The binder in this study covers a broad surface of a bacterial peptidyl-prolyl cis-trans isomerase, taking in exposed strands, a short helix and several loops. It is a 94-residue minibinder that initially meets this surface mainly with an N-terminal strand and a long helix, joined by a loop. Every complex here is a model, and every binding outcome is a prediction drawn from those models, not a measurement.

Target sequence: MIRADQGDTIKVKYTGRLDDGTVFDASPEDRPLKFIVGRGEVIPGFEEAVIGMYQGGRKTASVSPDKAYGPRREDLIEKVERSMLPDDVPLQVGRQLEVTPAEGPKFTVMVTGVDDETVTLDGNHPLAGRNLTFEIELLEVKKDPKDKPAPPTMN

Starting binder: QSPFKIKPFKGKPSEAPDGYRFEVKHSLKERQRIREENFNFLRAVLRIKKVIRDNPELSDEEILKRLEIDGELILFRDENGKVVGFRLRLNPPQ

Here is the predicted structure of the unmutated complex.
């Protein structure tokens, strides 16, 4: 049996759920998530959950915000007048807006409130402050070519 | 001219520019920091835009100084005292 360890390249299938059962993300059936363990390519709690899994194994993992997208921060909320935003952008609660600065990377904001004259913009990651539950299937492990077999477990 | 283009994002959260990515340039922590810096710059720009609209007679310098005095912005100045940048003041008084 092949075990996933730091430095390995792995392929997984996953379904990510919120506490209310809502699926916030899932790997497509024909496109598993591929990444190198220990590189920070995914949230820490997901990375920790896959370490020690065996190829072909399945696991349900609960991930707290500290090991996911962090706490929700109230200092990342901005209420602005509707007229400060472009007229041609539909504004609805739950809508994500893509922002392209003149310089620097694109980012997203969430509309979390709409009144007659104002819009509330939320700069938090959409999953900030949320507990995440992942159902994970480890499909494939490719051992780091520079790794030697792990030593026997010490007890 | 606006320093930002804004449009609806139609993809899944994991497909957003700051979502999951294969070949990541920055750690998740660094991406979160960059996201916060960009959002706070957007907030500052929107607040400036509102003050400009409400005070069309004021120069850009007068508007920035007003927002600095009001505790909303921190201004960066060069050796000659000329304003060369700004950021949102976090945790403003009251």
């Amino acid at each position: 049996m092949i075990r996933a360890d730091q430095g390995d390249t792995i392929k997984v299938k996953y379904t990510g759920r919120l506490d209310d059962g809502t699926v916030f993300d899932a790997s497509p059936e024909d496109r598993p998530l591929k990444f190198i363990v220990g590189r920070g390519e995914v949230i820490p709690g997901f990375e920790e959950a896959v370490i020690g899994m065996y190829q072909g194994g399945r696991k349900t993992a609960s991930v707290s915000p500290d090991k996911a997208y962090g706490p929700r921060r109230e200092d990342l909320i901005e209420k602005v007048e509707r007229s400060m935003l472009p007229d041609d952008v539909p504004l609805q609660v739950g809508r994500q807006l893509e922002v392209t600065p003149a310089e620097g990377p694109k980012f997203t904001v969430m509309v979390t409130g709409v009144d007659d004259e104002t819009v509330t913009l939320d700069g938090n990651h959409p999953l900030a402050g949320r507990n995440l539950t992942f159902e994970i299937e480890l499909l494939e492990v490719k051992k780091d070519p520079k790794d030697k077999p792990a030593p026997p477990t010490m007890n | 001219q606006s320093p930002f283009k804004i449009k609806p994002f139609k993809g899944k959260p994991s497909e957003a520019p700051d979502g999951y990515r294969f070949e990541v340039k920055h750690s998740l922590k660094e991406r979160q920091r960059i996201r916060e810096e960009n959002f706070n710059f957007l907030r500052a720009v929107l607040r400036i835009k509102k003050v400009i609209r409400d005070n069309p007679e004021l120069s850009d310098e007068e508007i920035l100084k007003r927002l600095e005095i009001d505790g909303e912005l921190i201004l960066f100045r060069d050796e000659n005292g000329k304003v060369v940048g700004f950021r949102l003041r976090l945790n403003p008084p009251q």

Each candidate mutates the current lead and is compared with it. The starting binder is the first lead.

## Candidate 1: F22P and L42K

Binder Phe22, in the loop, only grazes target Glu41, while Leu42, in the helix, packs against target Phe107. Together the mutations are predicted to weaken binding greatly, and no reliable pose emerges. Proline may constrain the loop, or lysine may put a charge against a nonpolar surface, but the pair cannot be separated. The lead stays.

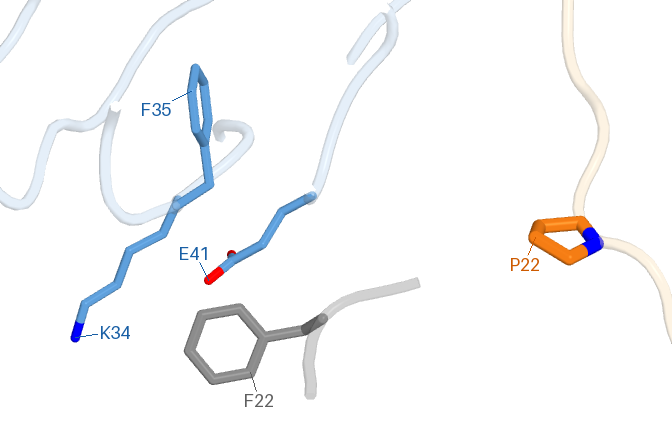
F22P overlaid on the lead's pose near target Lys34, Phe35 and Glu41, with the old side chain gray, the new one orange and target residues blue. Only one of the repeated predictions is pictured each time, with dashes for its possible hydrogen bonds; the description keeps to bonds found in a majority of the models.

## Candidate 2: F4L

Phe4, on the binder's strand, rests against target Val99, Pro101 and Phe107. Leucine here is predicted to strengthen binding, and F4L enters the lead.

Leu4 keeps only Val99, so local contacts do not explain the gain. Farther away, binder Arg21 now hydrogen bonds to target Tyr69, and binder Val24 pairs with the backbone of target Glu41 and packs against Val42. Although some other contacts fade, the smaller side chain may let the loop settle better.

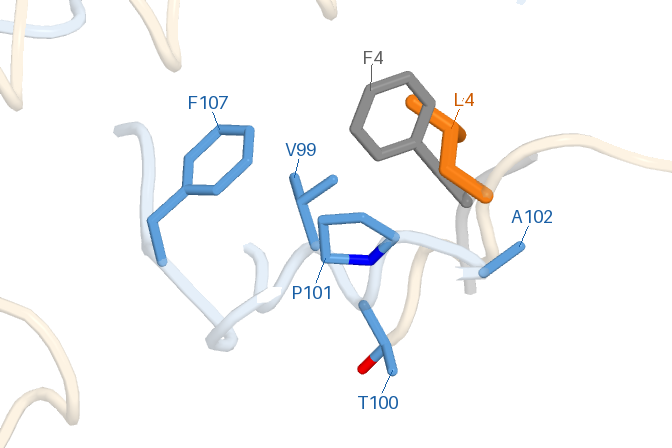
F4L beside target Val99, Pro101 and Phe107.

## Candidate 3: F39L and K50T

Both sites lie on the binder's helix. Phe39 fills a patch formed by target Leu76, Ile77, Glu78, Val109, Leu121 and Gly123, and Lys50 forms a salt bridge with target Glu81 while leaning on Met84. The pair is expected to hurt and is dropped.

Leu39 retains only Leu76, and Thr50 hardly reaches its partners. Reduced packing, the lost charge pair or both could be responsible.

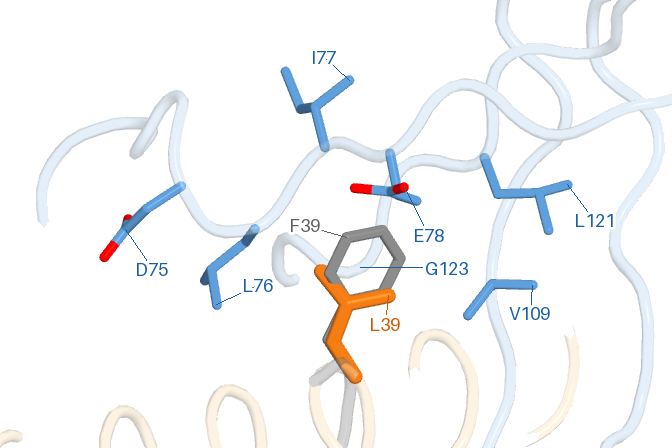
F39L among target Leu76, Ile77, Glu78, Val109 and Leu121.

## Candidate 4: P8F and F39Q

Binder Pro8, on the strand, sits against target Pro90, and Phe39 occupies the patch around target Leu76 and Leu121. Binding is predicted to weaken sharply, so neither mutation is kept.

The model finds no dependable pose. A polar amide probably suits the largely nonpolar patch poorly, though the bulky ring at position 8 may also interfere.

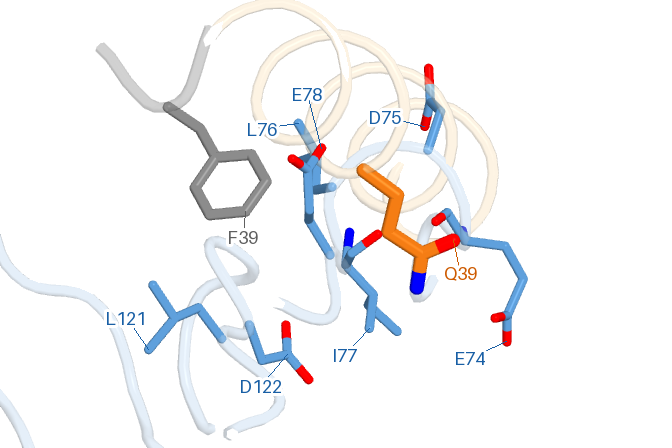
F39Q overlaid on the lead's pose near target Leu76, Ile77, Glu78 and Leu121.

## Candidate 5: Q32E and L46F

On the binder's helix, Gln32 brushes the target loop around Tyr69 and Arg73, while Leu46 nestles against target Val80, Met84 and Leu85. This candidate is predicted to weaken binding and is set aside.

Glu32 remains peripheral. Phe46 additionally reaches target Leu121, but the salt bridge from binder Lys50 to target Glu81 disappears, as does binder Arg53's packing on Met84. The larger ring may displace this end of the helix, although Q32E could contribute.

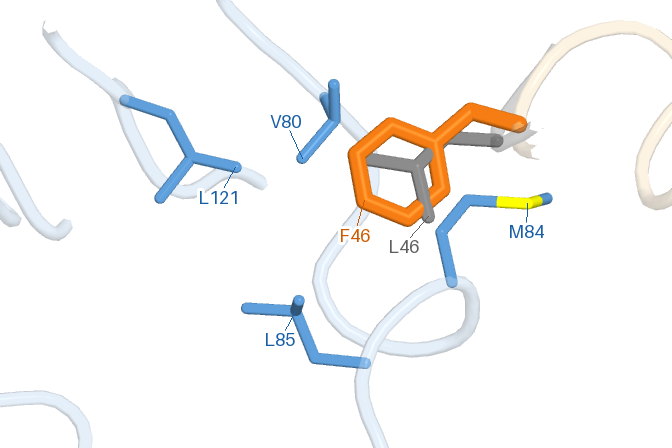
L46F beside target Val80, Met84, Leu85 and Leu121.

## Candidate 6: P3R and P17D

Binder Pro3, just before the strand, makes a backbone hydrogen bond with target Ala102, and Pro17, in the loop, touches target Lys106. Predicted binding is essentially unchanged, and the lead stands.

Arg3 preserves the bond, which needs no particular side chain. Asp17 bonds to the backbone of target Thr108, but neighboring binder Asp18 loses its own bonds to that residue, suggesting an even trade.

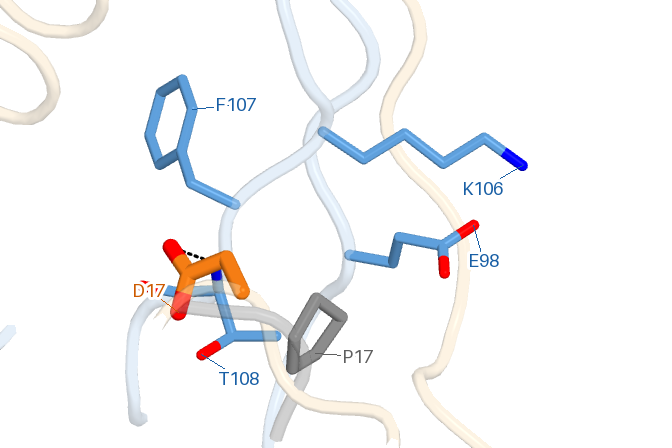
P17D near target Lys106, Phe107 and Thr108.

## Candidate 7: K50E

Binder Lys50 pairs with target Glu81 and packs against Met84. Reversing its charge is expected to hurt badly, and the mutation is discarded.

Glu50 makes no salt bridge and scarcely touches Met84. Because this mutation stands alone, it is good evidence that the position favors a positive charge, probably to complement Glu81.

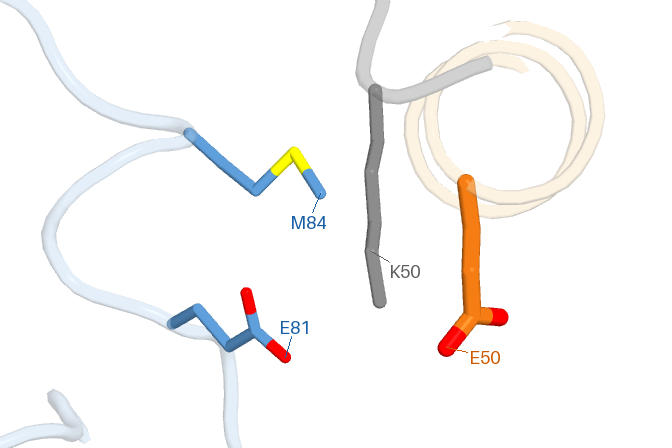
K50E beside target Glu81 and Met84.

## Candidate 8: R53K

One helical turn farther on, binder Arg53 forms a salt bridge with target Glu81, hydrogen bonds to Ser83 and packs against Met84. Lysine is predicted to neither strengthen nor weaken binding, so arginine stays.

Lys53 reproduces all these interactions, despite some reshuffling in the binder's loop. Either long, positive side chain appears adequate.

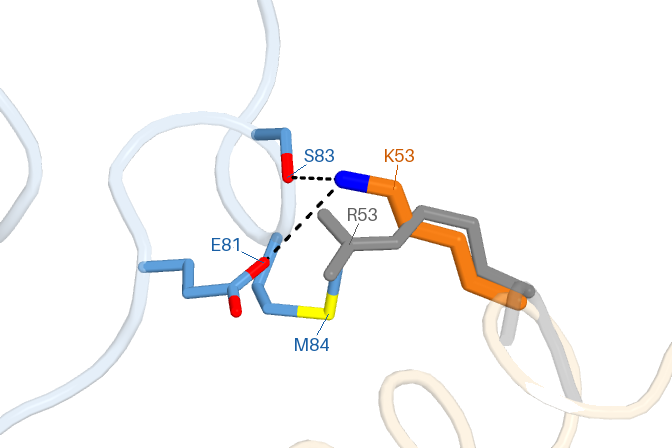
R53K beside target Glu81, Ser83 and Met84.

## Candidate 9: P13H

Pro13, in the binder's loop, lightly touches target Gln96. Histidine is expected to make little difference and is not adopted.

His13 hydrogen bonds to Gln96 and packs against it and target Pro126. Added contacts need not pay off, perhaps because replacing proline also loosens the loop.

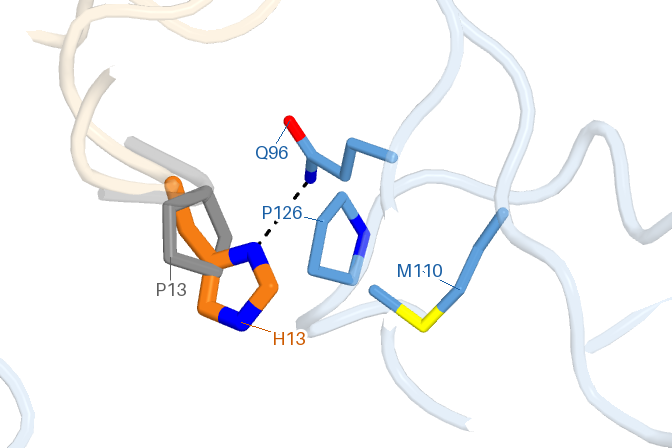
P13H near target Gln96, Met110 and Pro126.

## Candidate 10: R35K

From the helix, binder Arg35 hydrogen bonds to the backbone of target Gly123 and lies along Asn124 and His125. With lysine, predicted binding holds steady, and the lead is unchanged.

Lys35 loses the bond but keeps the packing, so a long side chain may matter more here than that bond.

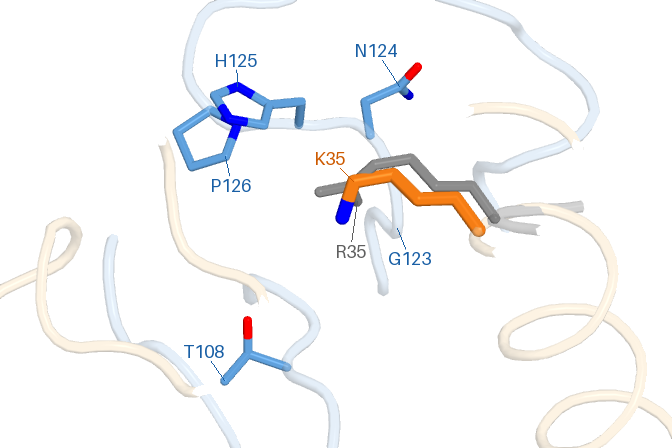
R35K beside target Gly123, Asn124 and His125.

## Candidate 11: F22I

In the current lead, binder Phe22 sits in a hydrophobic pocket of target Tyr14, Leu33, Val42, Ile43 and Phe46, with its backbone bonded to Ile43 and Tyr69. Isoleucine is expected to help, and F22I joins F4L in the lead.

Ile22 gives up the Tyr69 bond, keeps the rest and also reaches target Phe134. Its branched shape probably fits the pocket better than a flat ring.

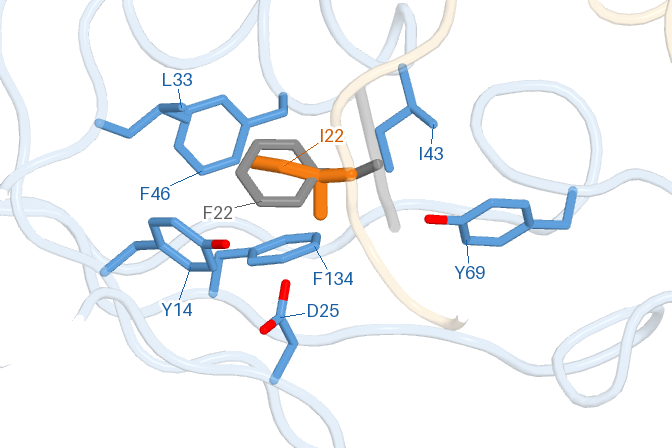
F22I among target Tyr14, Leu33, Ile43, Phe46 and Phe134.

## Candidate 12: L46A

Leu46, on the binder's helix, packs against target Val80 in this lead. Trimming it to alanine is predicted to weaken binding severely, so leucine remains.

Ala46 has no consistent contact with the target, and the binder adopts a different pose. Leucine seems to anchor the helix, and the earlier phenylalanine result hints that its size is well matched to the site.

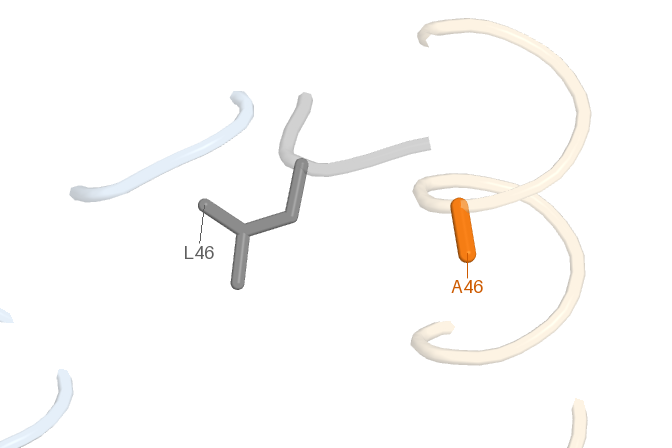
L46A with the previous binder overlaid on the new pose, where no target residue is near enough to draw.

## Candidate 13: D18H and Y20I

In the binder's loop, Asp18 skims target Thr108 and His125, while Tyr20 packs against target Pro126. The pair is predicted to strengthen binding greatly, and both mutations are carried forward.

His18 makes only slight contact with His125, whereas Ile20 engages target Phe24, Pro126 and Leu127. On the helix, binder Leu42 regains target Phe107, and Arg47 forms a salt bridge with target Glu78. Better nonpolar packing is a plausible cause, but removing the aspartate's charge may also matter, so neither mutation gets sole credit.

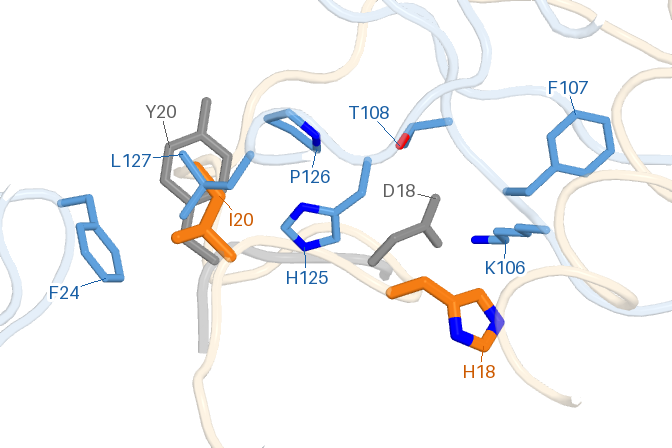
Y20I and D18H near target Phe24, Thr108, His125, Pro126 and Leu127.

## Candidate 14: I20V and L42D

Binder Ile20 contacts target Phe24, Pro126 and Leu127, and Leu42 covers target Val99, Phe107 and Val109. These mutations are expected to hurt substantially and are rejected.

No trustworthy pose is found. Burying aspartate against nonpolar residues is the likelier problem, echoing the candidate with lysine there, though neither charge was tested alone.

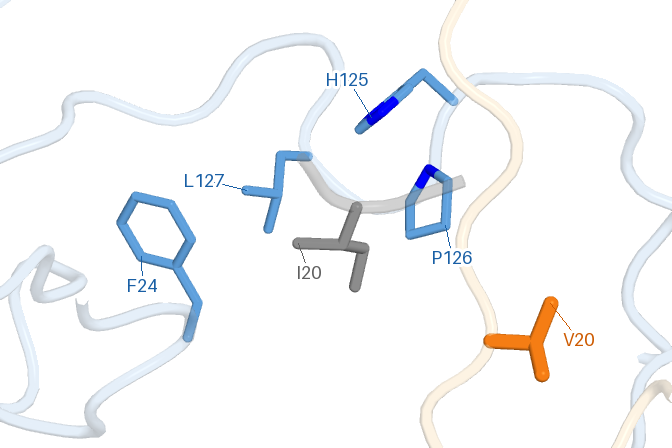
I20V overlaid on the lead's pose near target Phe24, Pro126 and Leu127.

## Candidate 15: V24R and R35T

Binder Val24, in the loop, pairs with the backbone of target Glu41 and packs against Val42 and Ile43. Binder Arg35 lies along target Gly123, Asn124 and His125. The prediction is weaker binding, so the lead is retained.

Arg24 loses valine's contacts and approaches target Arg39, which probably repels it. The shorter Thr35 packs against target Leu76 instead of its former partners. Either mutation could account for the decline.

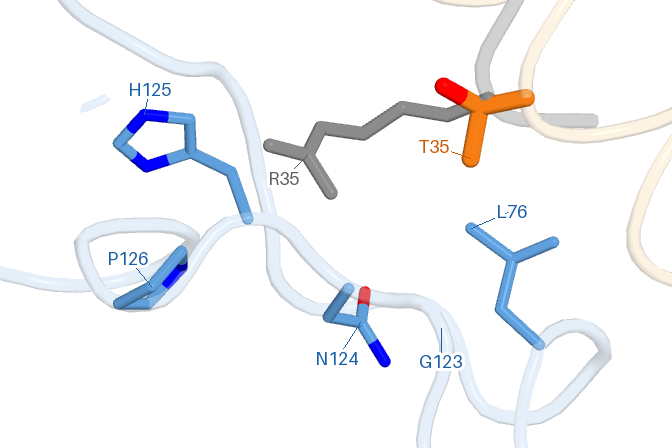
R35T near target Leu76, Gly123, Asn124 and His125.

## Candidate 16: N38S

Asn38, on the binder's helix, rests against target Phe107. Serine is expected to neither help nor hurt and is not taken up. Ser38 still touches the ring, suggesting that the amide is dispensable.

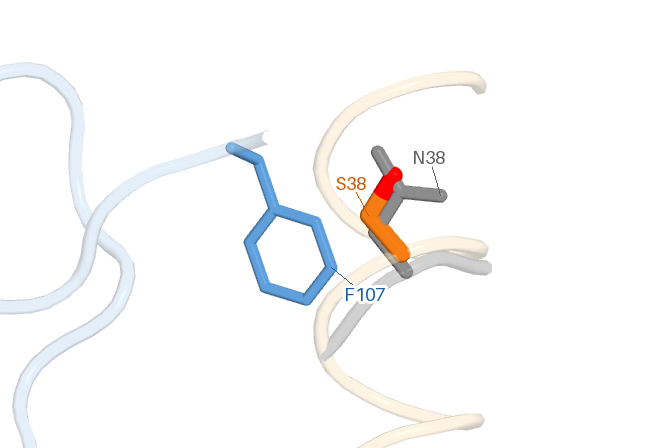
N38S beside target Phe107.

## Candidate 17: I20M

Binder Ile20 packs between target Phe24, Pro126 and Leu127. Methionine leaves predicted binding about the same, and isoleucine stays. Met20 loses Phe24 but holds the other contacts, so this site seems to accept more than one aliphatic shape.

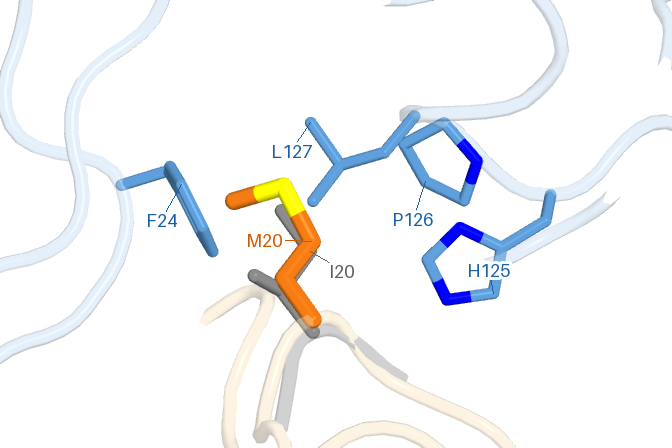
I20M near target Phe24, Pro126 and Leu127.

## What the target wants

The best design is candidate 13, which carries F4L, D18H, Y20I and F22I and is predicted to bind far more strongly than the starting binder.

Final binder: QSPLKIKPFKGKPSEAPHGIRIEVKHSLKERQRIREENFNFLRAVLRIKKVIRDNPELSDEEILKRLEIDGELILFRDENGKVVGFRLRLNPPQ

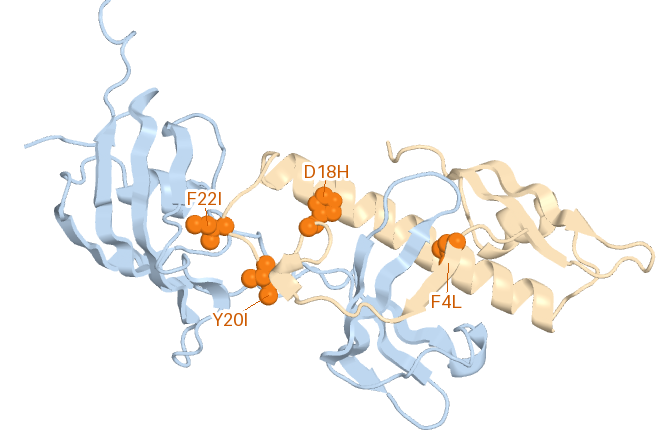
The final complex, with the target pale blue, the binder pale orange and the side chains that differ from the start shown as orange spheres.

The predictions favor a binder strand that pairs with the backbone of target Gln96, Glu98 and Thr100, with leucine rather than phenylalanine at position 4. In the loop, they favor isoleucine at 22 for the pocket around target Ile43 and Phe46, and isoleucine or methionine at 20 against Pro126 and Leu127, both modeled alongside His18. Val24 supplies further nonpolar packing.

Along the binder's helix, the models favor a hydrophobic face of Phe39, Leu42 and Leu46, with positive residues nearby: Arg43 and Arg47 for target Glu78, and Lys50 with arginine or lysine at 53 for target Glu81. Position 35 accepts either arginine or lysine.

The clearest things to avoid are an acid at 50 and a side chain as small as alanine at 46. Paired mutations also caution, less conclusively, against charges at 42, smaller or polar residues at 39, a bulky ring at 46, proline at 22 and arginine at 24.